# Reading side-chain changes in a minibinder against a GNAT family N-acetyltransferase

The target is a GNAT family N-acetyltransferase: MTIRRATIADIPTLMDLLQQVLYVHHVARPDLFQEKGVKYTEDELAALIADDNRPIFVYEDDNGKVLAHMFTIVEDVSAPKVPQKTLFIDDLCVDEAARGQKIGEKLYQFALKYAKEIGCYNLTLNVWSANKSAVRFYERQGMTPQETRMEQIID

The starting design is a minibinder of 84 residues: SRREAERVAMEALMSLGGLIDLGFDDSEGEKVFEELLRELERVDPERDRRAREKKEELVRAGGVTTSQMFEIFYEVLEEYLRER

Predicted complex (target, then binder):
Amino acid sequence: MTIRRATIADIPTLMDLLQQVLYVHHVARPDLFQEKGVKYTEDELAALIADDNRPIFVYEDDNGKVLAHMFTIVEDVSAPKVPQKTLFIDDLCVDEAARGQKIGEKLYQFALKYAKEIGCYNLTLNVWSANKSAVRFYERQGMTPQETRMEQIID
Amino acid sequence: SRREAERVAMEALMSLGGLIDLGFDDSEGEKVFEELLRELERVDPERDRRAREKKEELVRAGGVTTSQMFEIFYEVLEEYLRER
């Protein structure tokens, strides 16, 4: 297996994985997520692939098949906050057919190592509070809550 | 209450979806599904019973995946939304 930067050849697989993530979110919150929306066009993905400040990583098996992706953003924080670098995981998705291989954990550990290599102060991500499985997973990896987004639906 | 049951279904979908996205195996899905069914039983025993029956049918047909259990709770949520 190899974790590497995404290339243009990966775009069809990235689009498929993004649809898997969207379907899960749409089913859980149809008031917030479209069923058939497009987060990124192919041209937008191509631009992101070329952007070293928004690294996209893929998990590739020994046969060259891409089984997962991880979208990240390198954030430079400035005044009035202490100037420092953060690696933000924007999206992490494992192909359902590749489940049971601990790919999510392997991608998280890669992100942690990458963050150290590029001099980040911290590694961050957003997780829905109702997603107890993901919260538990990230806490077991050593993460703690930083902030909470509160919501009131307007009637 | 019905509102509480709807919340349980939404939380179930988020939790099972998280296992799918993170690539957990189906045995983790079953553990989480059972936890969520116990919550559903407390607030909507009829839908809990039907959800368990659907899972049992899938097990008899060759086994159950986390995605299939996710779809069971999706049907539960859809029923609540139709009743609005």
């Amino acid at each position: 297996m190899t974790i590497r930067r995404a290339t243009i050849a990966d775009i069809p697989t990235l689009m498929d994985l993004l649809q898997q993530v969207l379907y899960v979110h749409h089913v859980a919150r149809p008031d917030l997520f479209q069923e058939k929306g497009v987060k990124y066009t192919e041209d937008e993905l191509a631009a992101l692939i070329a952007d070293d400040n928004r690294p996209i990583f893929v998990y590739e098996d020994d046969n060259g098949k891409v089984l997962a992706h991880m979208f990240t953003i390198v954030e430079d924080v400035s005044a009035p906050k202490v100037p420092q670098k953060t690696l933000f995981i924007d999206d992490l998705c494992v192909d359902e057919a590749a489940r049971g291989q601990k790919i999510g954990e392997k991608l998280y550990q890669f992100a942690l190592k990458y963050a150290k290599e590029i001099g980040c102060y911290n590694l961050t991500l957003n997780v829905w509070s109702a997603n107890k499985s993901a919260v538990r997973f990230y806490e077991r990896q050593g993460m703690t809550p930083q902030e909470t987004r509160m919501e009131q639906i307007i009637d | 209450s019905r509102r509480e049951a709807e919340r349980v279904a939404m939380e179930a979908l988020m939790s099972l979806g998280g296992l799918i996205d993170l690539g957990f195996d189906d045995s983790e899905g079953e553990k989480v599904f059972e936890e969520l069914l116990r919550e559903l039983e407390r607030v909507d025993p009829e839908r809990d019973r039907r959800a368990r029956e659907k899972k049992e049918e899938l097990v008899r047909a060759g086994g159950v995946t986390t995605s299939q259990m996710f779809e069971i709770f999706y049907e539960v949520l859809e029923e609540y939304l139709r009743e609005r």

The binder's first helix and the following loop cover much of the site. They meet hydrophobic target residues, including V27, A28, W128, A130 and F137, and form backbone hydrogen bonds with target V94, G100 and G104. The binder's fourth helix lies against target Y23, V24 and V27, while target E96 and R99 offer charged partners.

All structures and changes in binding described here come from computation, with none measured experimentally. Each variant is compared with the baseline, the best design up to that point. Mutations always refer to the binder.

## 1. Y74K

Binder Y74, in the fourth helix, rests against target V27. Changing it to lysine is predicted to be beneficial, and Y74K enters the baseline. The lysine keeps that contact and adds a hydrogen bond to target Y23. A flexible chain with a charged tip may suit this spot because it can pack along its length while ending in polar surroundings.

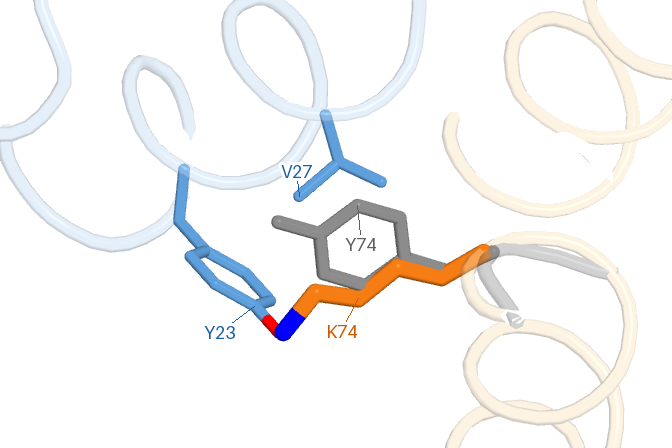
Y74K beside target Y23 and V27, with the old side chain in gray, the new one in orange and target residues in blue. In every panel, a dashed line is a polar contact in that particular model; some don't hold up in repeat predictions, and the text doesn't count them.

## 2. M14L

Binder M14 reaches from the first helix to target A28, R29, W128, A130 and N131. Leucine here is predicted to be deleterious, so methionine stays. Leucine gains a backbone hydrogen bond to target N131 but loses target R29. Its shorter, branched shape probably follows this surface less well.

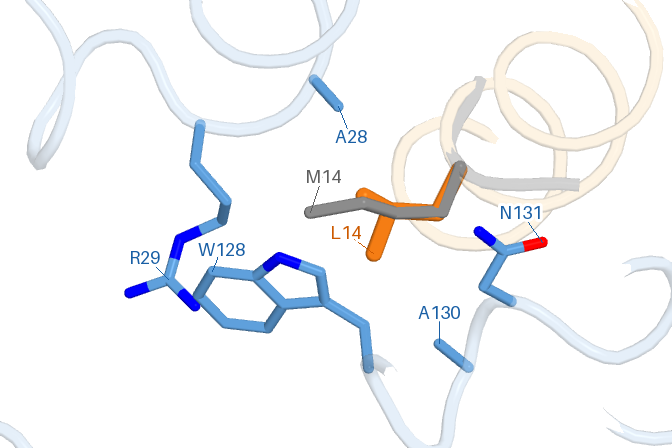
M14L among target A28, R29, W128, A130 and N131.

## 3. G23W

Binder G23, in the loop after the first helix, makes a backbone hydrogen bond with target G100. Tryptophan is predicted to be strongly deleterious and is dropped. The variant cannot be placed reliably on the target, so its contacts are unknown. The loop may need the small size or backbone freedom of glycine.

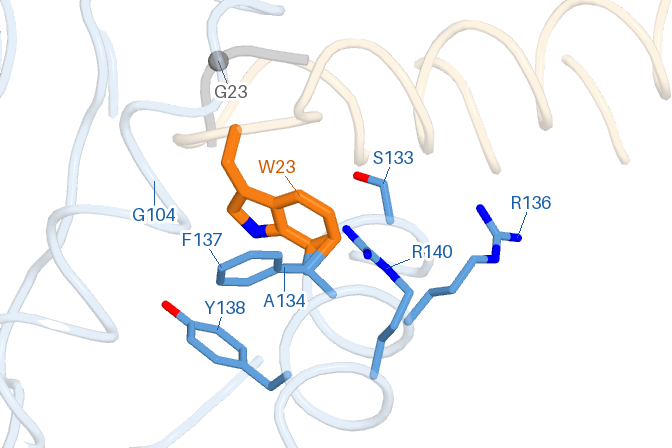
G23W with nearby target residues, including G104, S133, F137 and R140.

## 4. E11W + F24H

In the baseline, binder E11 touches target K132, and binder F24 lies against target F137. Together the mutations are predicted to be highly deleterious, and neither is kept. No dependable binding arrangement emerges. Added bulk at position 11 or poorer aromatic packing at position 24 could be responsible, but this variant cannot separate them.

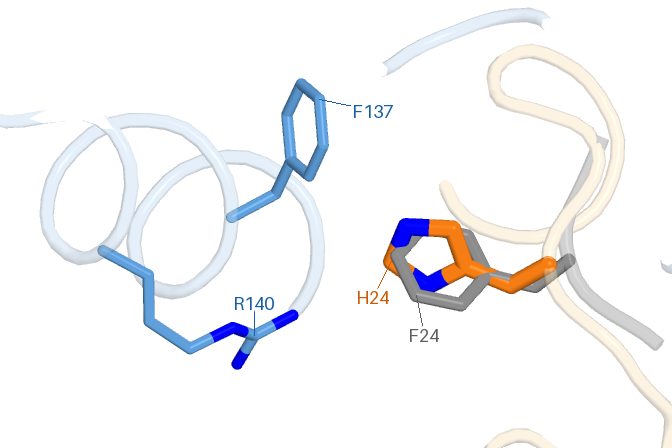
F24H near target F137 and R140.

## 5. E11D

This mutation shortens binder E11, which contacts target K132, while preserving its charge. The predicted effect is neutral, and the baseline stands. Aspartate touches target A130 instead. Binder S15 loses its hydrogen bonds to the target, while binder R3 gains a salt bridge with target D155, so the changes may offset each other.

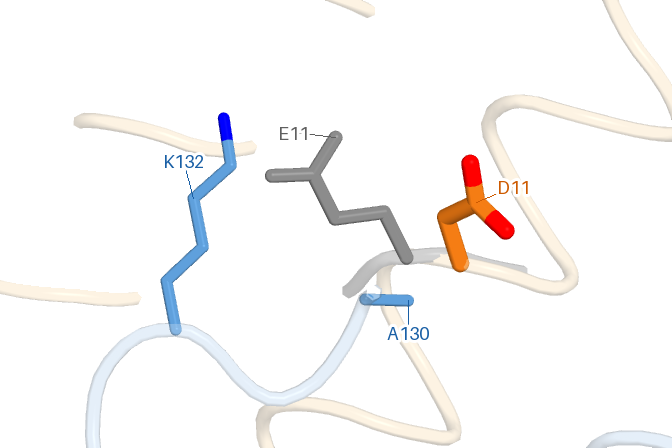
E11D alongside target A130 and K132.

## 6. L19T

Binder L19 sits against target S133. Threonine is predicted to be strongly deleterious, so leucine remains. Although threonine hydrogen bonds to that serine, the backbone of binder S15 loses its own bond to it, and binder L22 loses its bond to target G104. Threonine branches close to the backbone and favors helices less than leucine, which may unsettle this stretch.

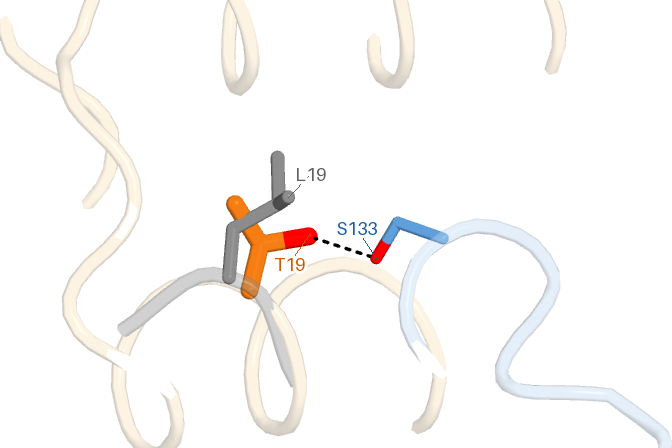
L19T next to target S133.

## 7. K74M

Binder K74 touches target V27 and hydrogen bonds to target Y23. Swapping in methionine is predicted to be highly deleterious, and lysine is retained. The valine contact survives, but neither position 74 nor binder E71 now bonds to the tyrosine. Since methionine has a similar length, the charged tip appears to matter.

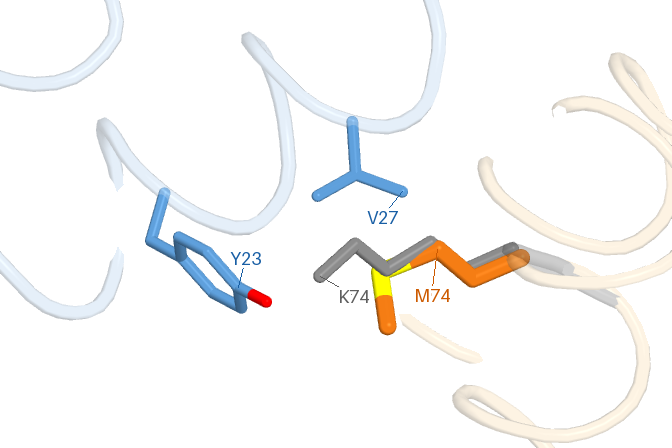
K74M with target Y23 and V27.

## 8. E11Y

Tyrosine replaces binder E11, the neighbor of target K132. This is predicted to be strongly deleterious and is set aside. There is no trustworthy model of the complex to inspect. A large ring seems poorly tolerated here, so E11W could have been enough to harm variant 4, although F24H remains untested alone.

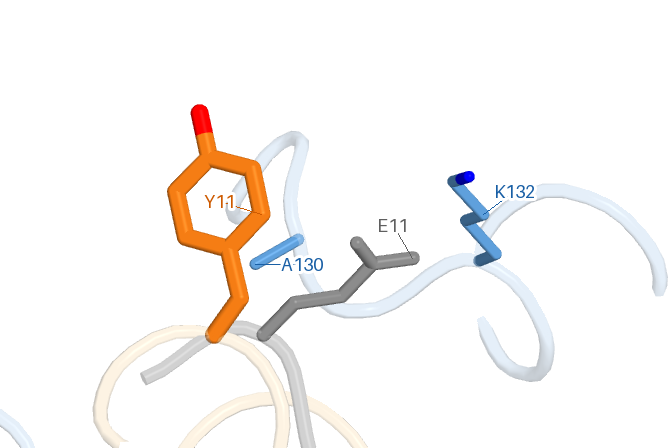
E11Y near target A130 and K132.

## 9. D21L + D48A

Binder D21 hydrogen bonds to target Q20, touches target V21 and pairs its backbone with that of target V94. Binder D48, in the third helix, has no lasting target contact. The pair is predicted to be beneficial, and both mutations join the baseline.

L21 keeps the backbone bond and lies against target V21 and V24, while A48 makes no steady contact. Replacing a charge with a hydrophobic group beside these valines is a plausible explanation, though neither mutation is tested separately.

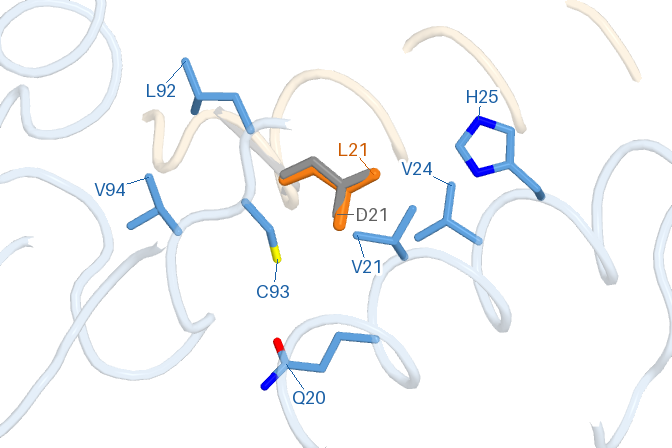
D21L among target Q20, V21, V24, H25, L92, C93 and V94.

## 10. L13V

Binder L13 meets target V27 and A28. Valine is predicted to be beneficial and is carried forward. It touches the same residues, while binder M10 gains contacts with target A28 and A130, and binder I20 regains one with target E96. The smaller side chain may let the first helix settle more snugly, so the gain could lie with its neighbors.

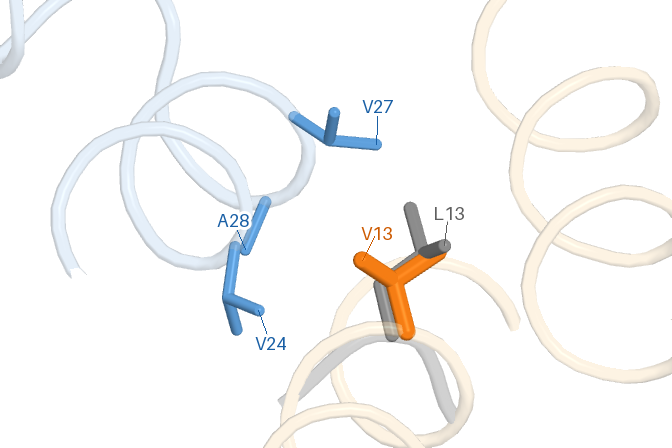
L13V facing target V24, V27 and A28.

## 11. K74F

In the current baseline, binder K74 touches target V27 but no longer bonds to target Y23. Phenylalanine is predicted to be severely deleterious, leaving the baseline unchanged. The ring still meets the valine, but binder M10, M14 and L21 lose contact with target A28, H25 and Q20, respectively. Tyrosine, methionine and phenylalanine all trail lysine, suggesting a preference for its charge that goes beyond any particular hydrogen bond.

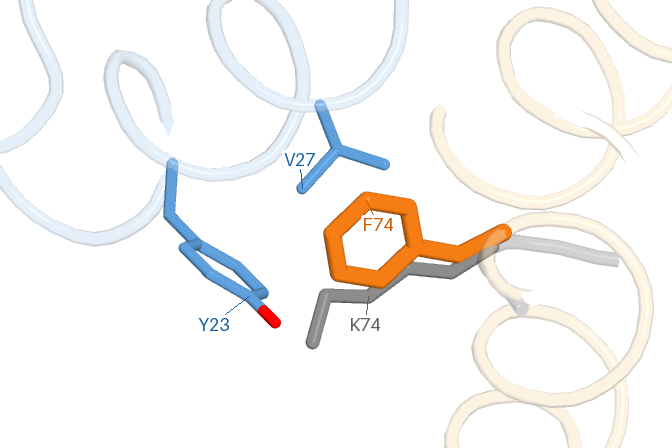
K74F beside target Y23 and V27.

## 12. L19P

Proline takes the place of binder L19, which leans on target S133. The predicted result is strongly deleterious, and the mutation is discarded. Proline still touches the serine, but binder M10, M14 and L21 each lose some packing, despite new hydrogen bonds elsewhere. Lacking a backbone amide hydrogen, proline probably distorts the first helix.

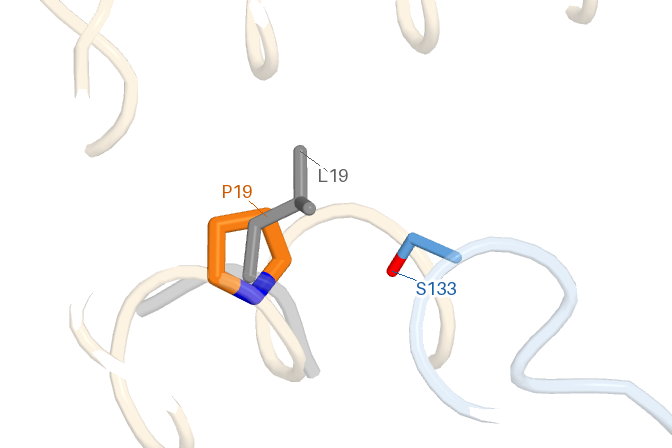
L19P beside target S133.

## 13. M14T

Binder M14 now spans target H25, A28, W128, A130 and N131. Threonine is predicted to be deleterious and is not adopted. Of those target residues, it reaches only A130 and N131. Taken with M14L, this suggests that a long, unbranched side chain best bridges the target's helix and loop.

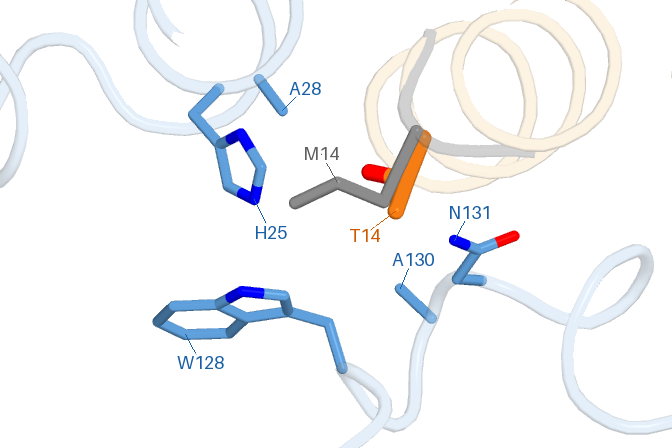
M14T among target H25, A28, W128, A130 and N131.

## 14. L36M

Binder L36, in the second helix, makes no persistent contact with the target. Methionine is predicted to be neutral, so leucine stays. The new residue does not engage the target either, which probably explains the tolerance. A salt bridge appears between binder E39 and target K132 without an evident benefit.

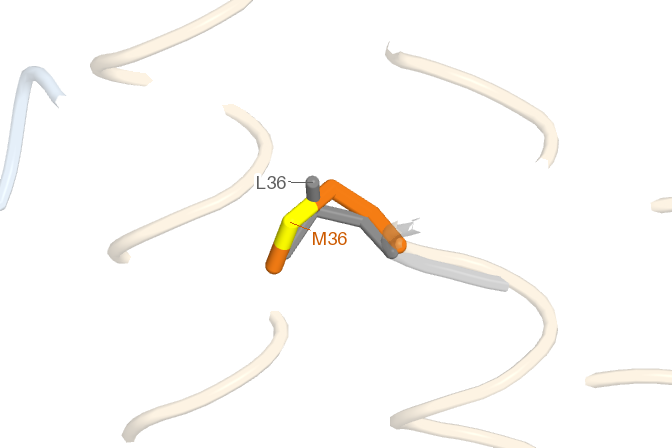
L36M, with no target residue near enough to show.

## 15. M10I + S67K

Binder M10 touches target A28 and A130, and binder S67 hydrogen bonds to target E96. The combination is predicted to be neutral and is not carried forward. I10 shifts to target R29, K67 forms a salt bridge with target E96, and binder E71 loses its bond to target Y23. Gains and losses may cancel, or both mutations may matter little.

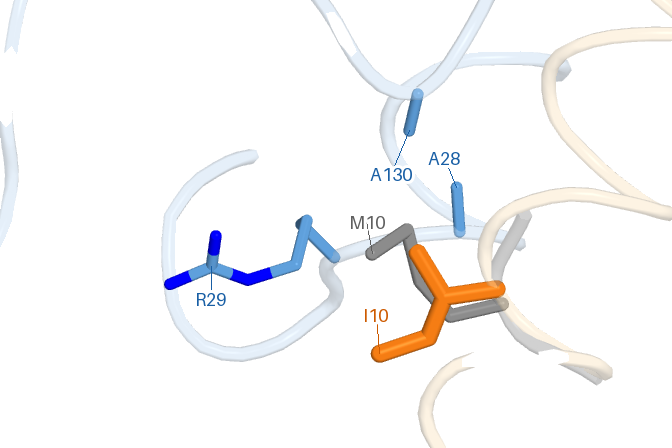
M10I near target A28, R29 and A130.

## 16. S15L

Binder S15 hydrogen bonds to the backbone of target A130 and K132, and its own backbone bonds to target S133. Leucine is predicted to be highly deleterious, so serine is kept. Packing against target K132 and S133 replaces those bonds, and binder M10, E11 and M14 lose contacts. Because variant 5 loses the same bonds with no net penalty, crowding by leucine probably contributes.

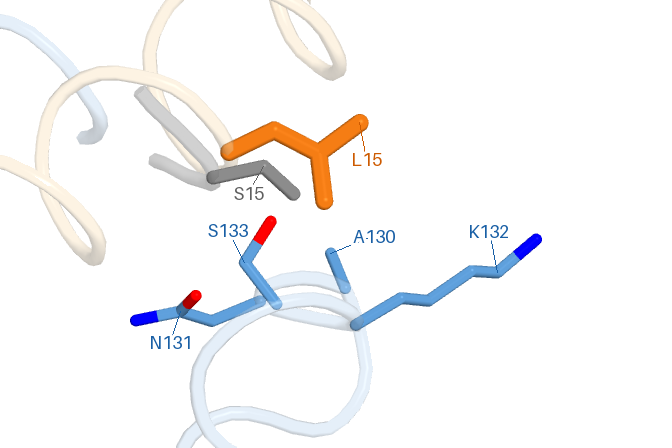
S15L against target A130, N131, K132 and S133.

## 17. E71K + L77F

In the fourth helix, binder E71 hydrogen bonds to target Y23 and binder L77 touches target A28. The prediction for this pair is neutral, and the baseline holds. K71 has no stable target partner, F77 keeps the alanine contact, and binder L81 parts from target P30. The lost hydrogen bond seems dispensable, unless the phenylalanine compensates for it.

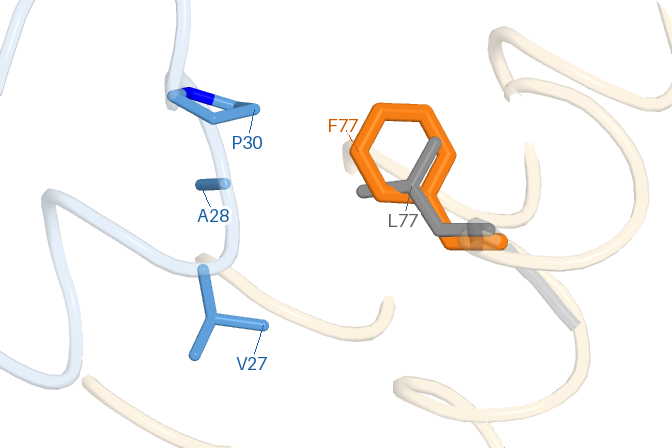
L77F with target V27, A28 and P30.

## 18. V13Y + L21Y

Binder V13 touches target V27 and A28. Binder L21 contacts target Q20, V21 and V24 and shares a backbone bond with target V94. Tyrosine at both positions is predicted to be strongly deleterious, and neither is retained.

Y13 adds a hydrogen bond to the backbone of target V24, and Y21 adds one to target N131, yet binder M10, D26 and F70 lose packing. The rings may push the binder out of position, though their separate effects are unknown.

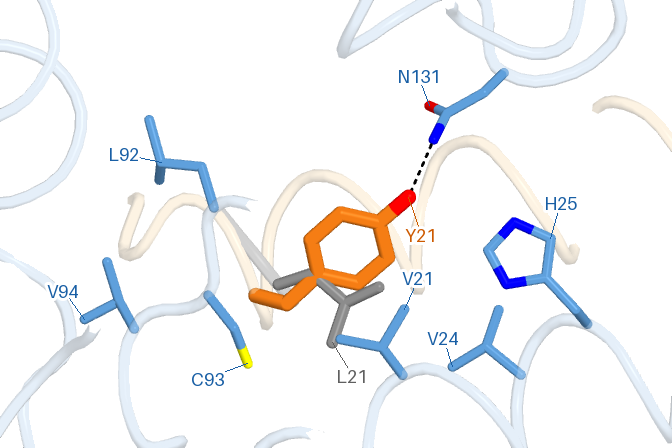
L21Y among target V21, V24, H25, L92, C93, V94 and N131.

## 19. I20F

Binder I20 lies against target E96. Phenylalanine is predicted to be deleterious, so isoleucine remains. The ring contacts target V24 instead, and binder D26 loses its packing against target R99. This shift may loosen the fit along the target's charged loop.

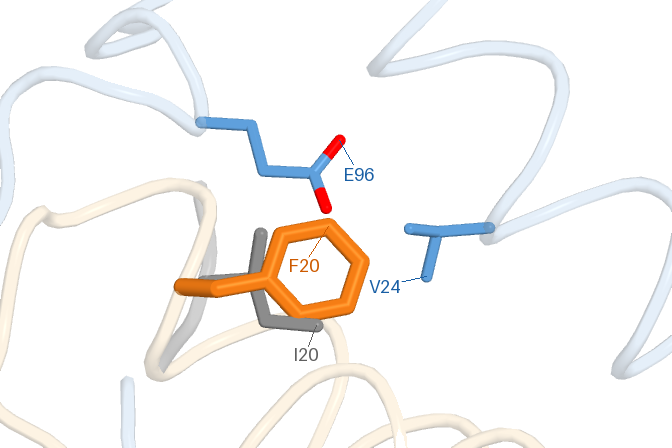
I20F near target V24 and E96.

## The final design and what the target favors

The best design comes from variant 10 and carries L13V + D21L + D48A + Y74K. Together these mutations are predicted to be strongly beneficial relative to the start.

Its sequence is: SRREAERVAMEAVMSLGGLILLGFDDSEGEKVFEELLRELERVDPERARRAREKKEELVRAGGVTTSQMFEIFKEVLEEYLRER

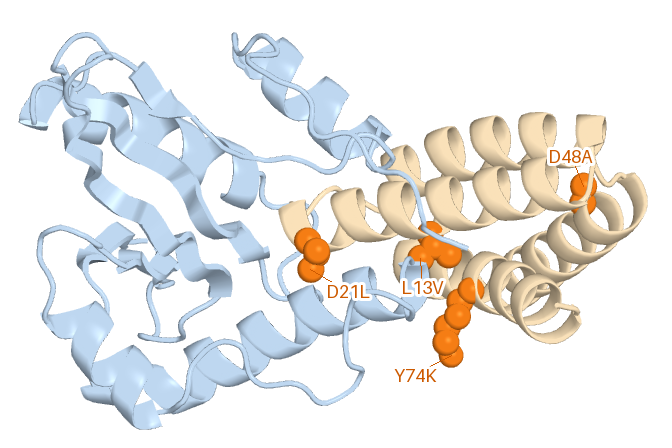
The final complex, with the target in pale blue, the binder in pale orange and side chains that differ from the start as orange spheres.

The predictions favor a closely fitted first helix. Position 13 does best with a small hydrophobic residue, valine, against target V27 and A28. Position 14 favors the reach of methionine, and position 15 a compact serine beside the target's A130 loop. Leucine is preferred at 19 and isoleucine at 20. Leucine at 21 appears to suit target V21 and V24, though that evidence comes from paired mutations. In the following loop, the models support keeping binder G23 and, less certainly, F24 against target F137.

On the fourth helix, position 74 favors lysine near target Y23 and V27 over every uncharged residue tried. Binder positions 10, 36, 67, 71 and 77 appear more forgiving, at least in the combinations examined, and position 11 accepts either acidic residue.

The predictions argue against aromatic rings at binder positions 11, 20 and 23, or at 13 and 21 together. They also disfavor shorter, branched residues at 14, added bulk at 15, and threonine or proline at 19. On this surface, a new hydrogen bond or salt bridge does not ensure better predicted binding, and preserving the fit of the surrounding residues appears to count for more.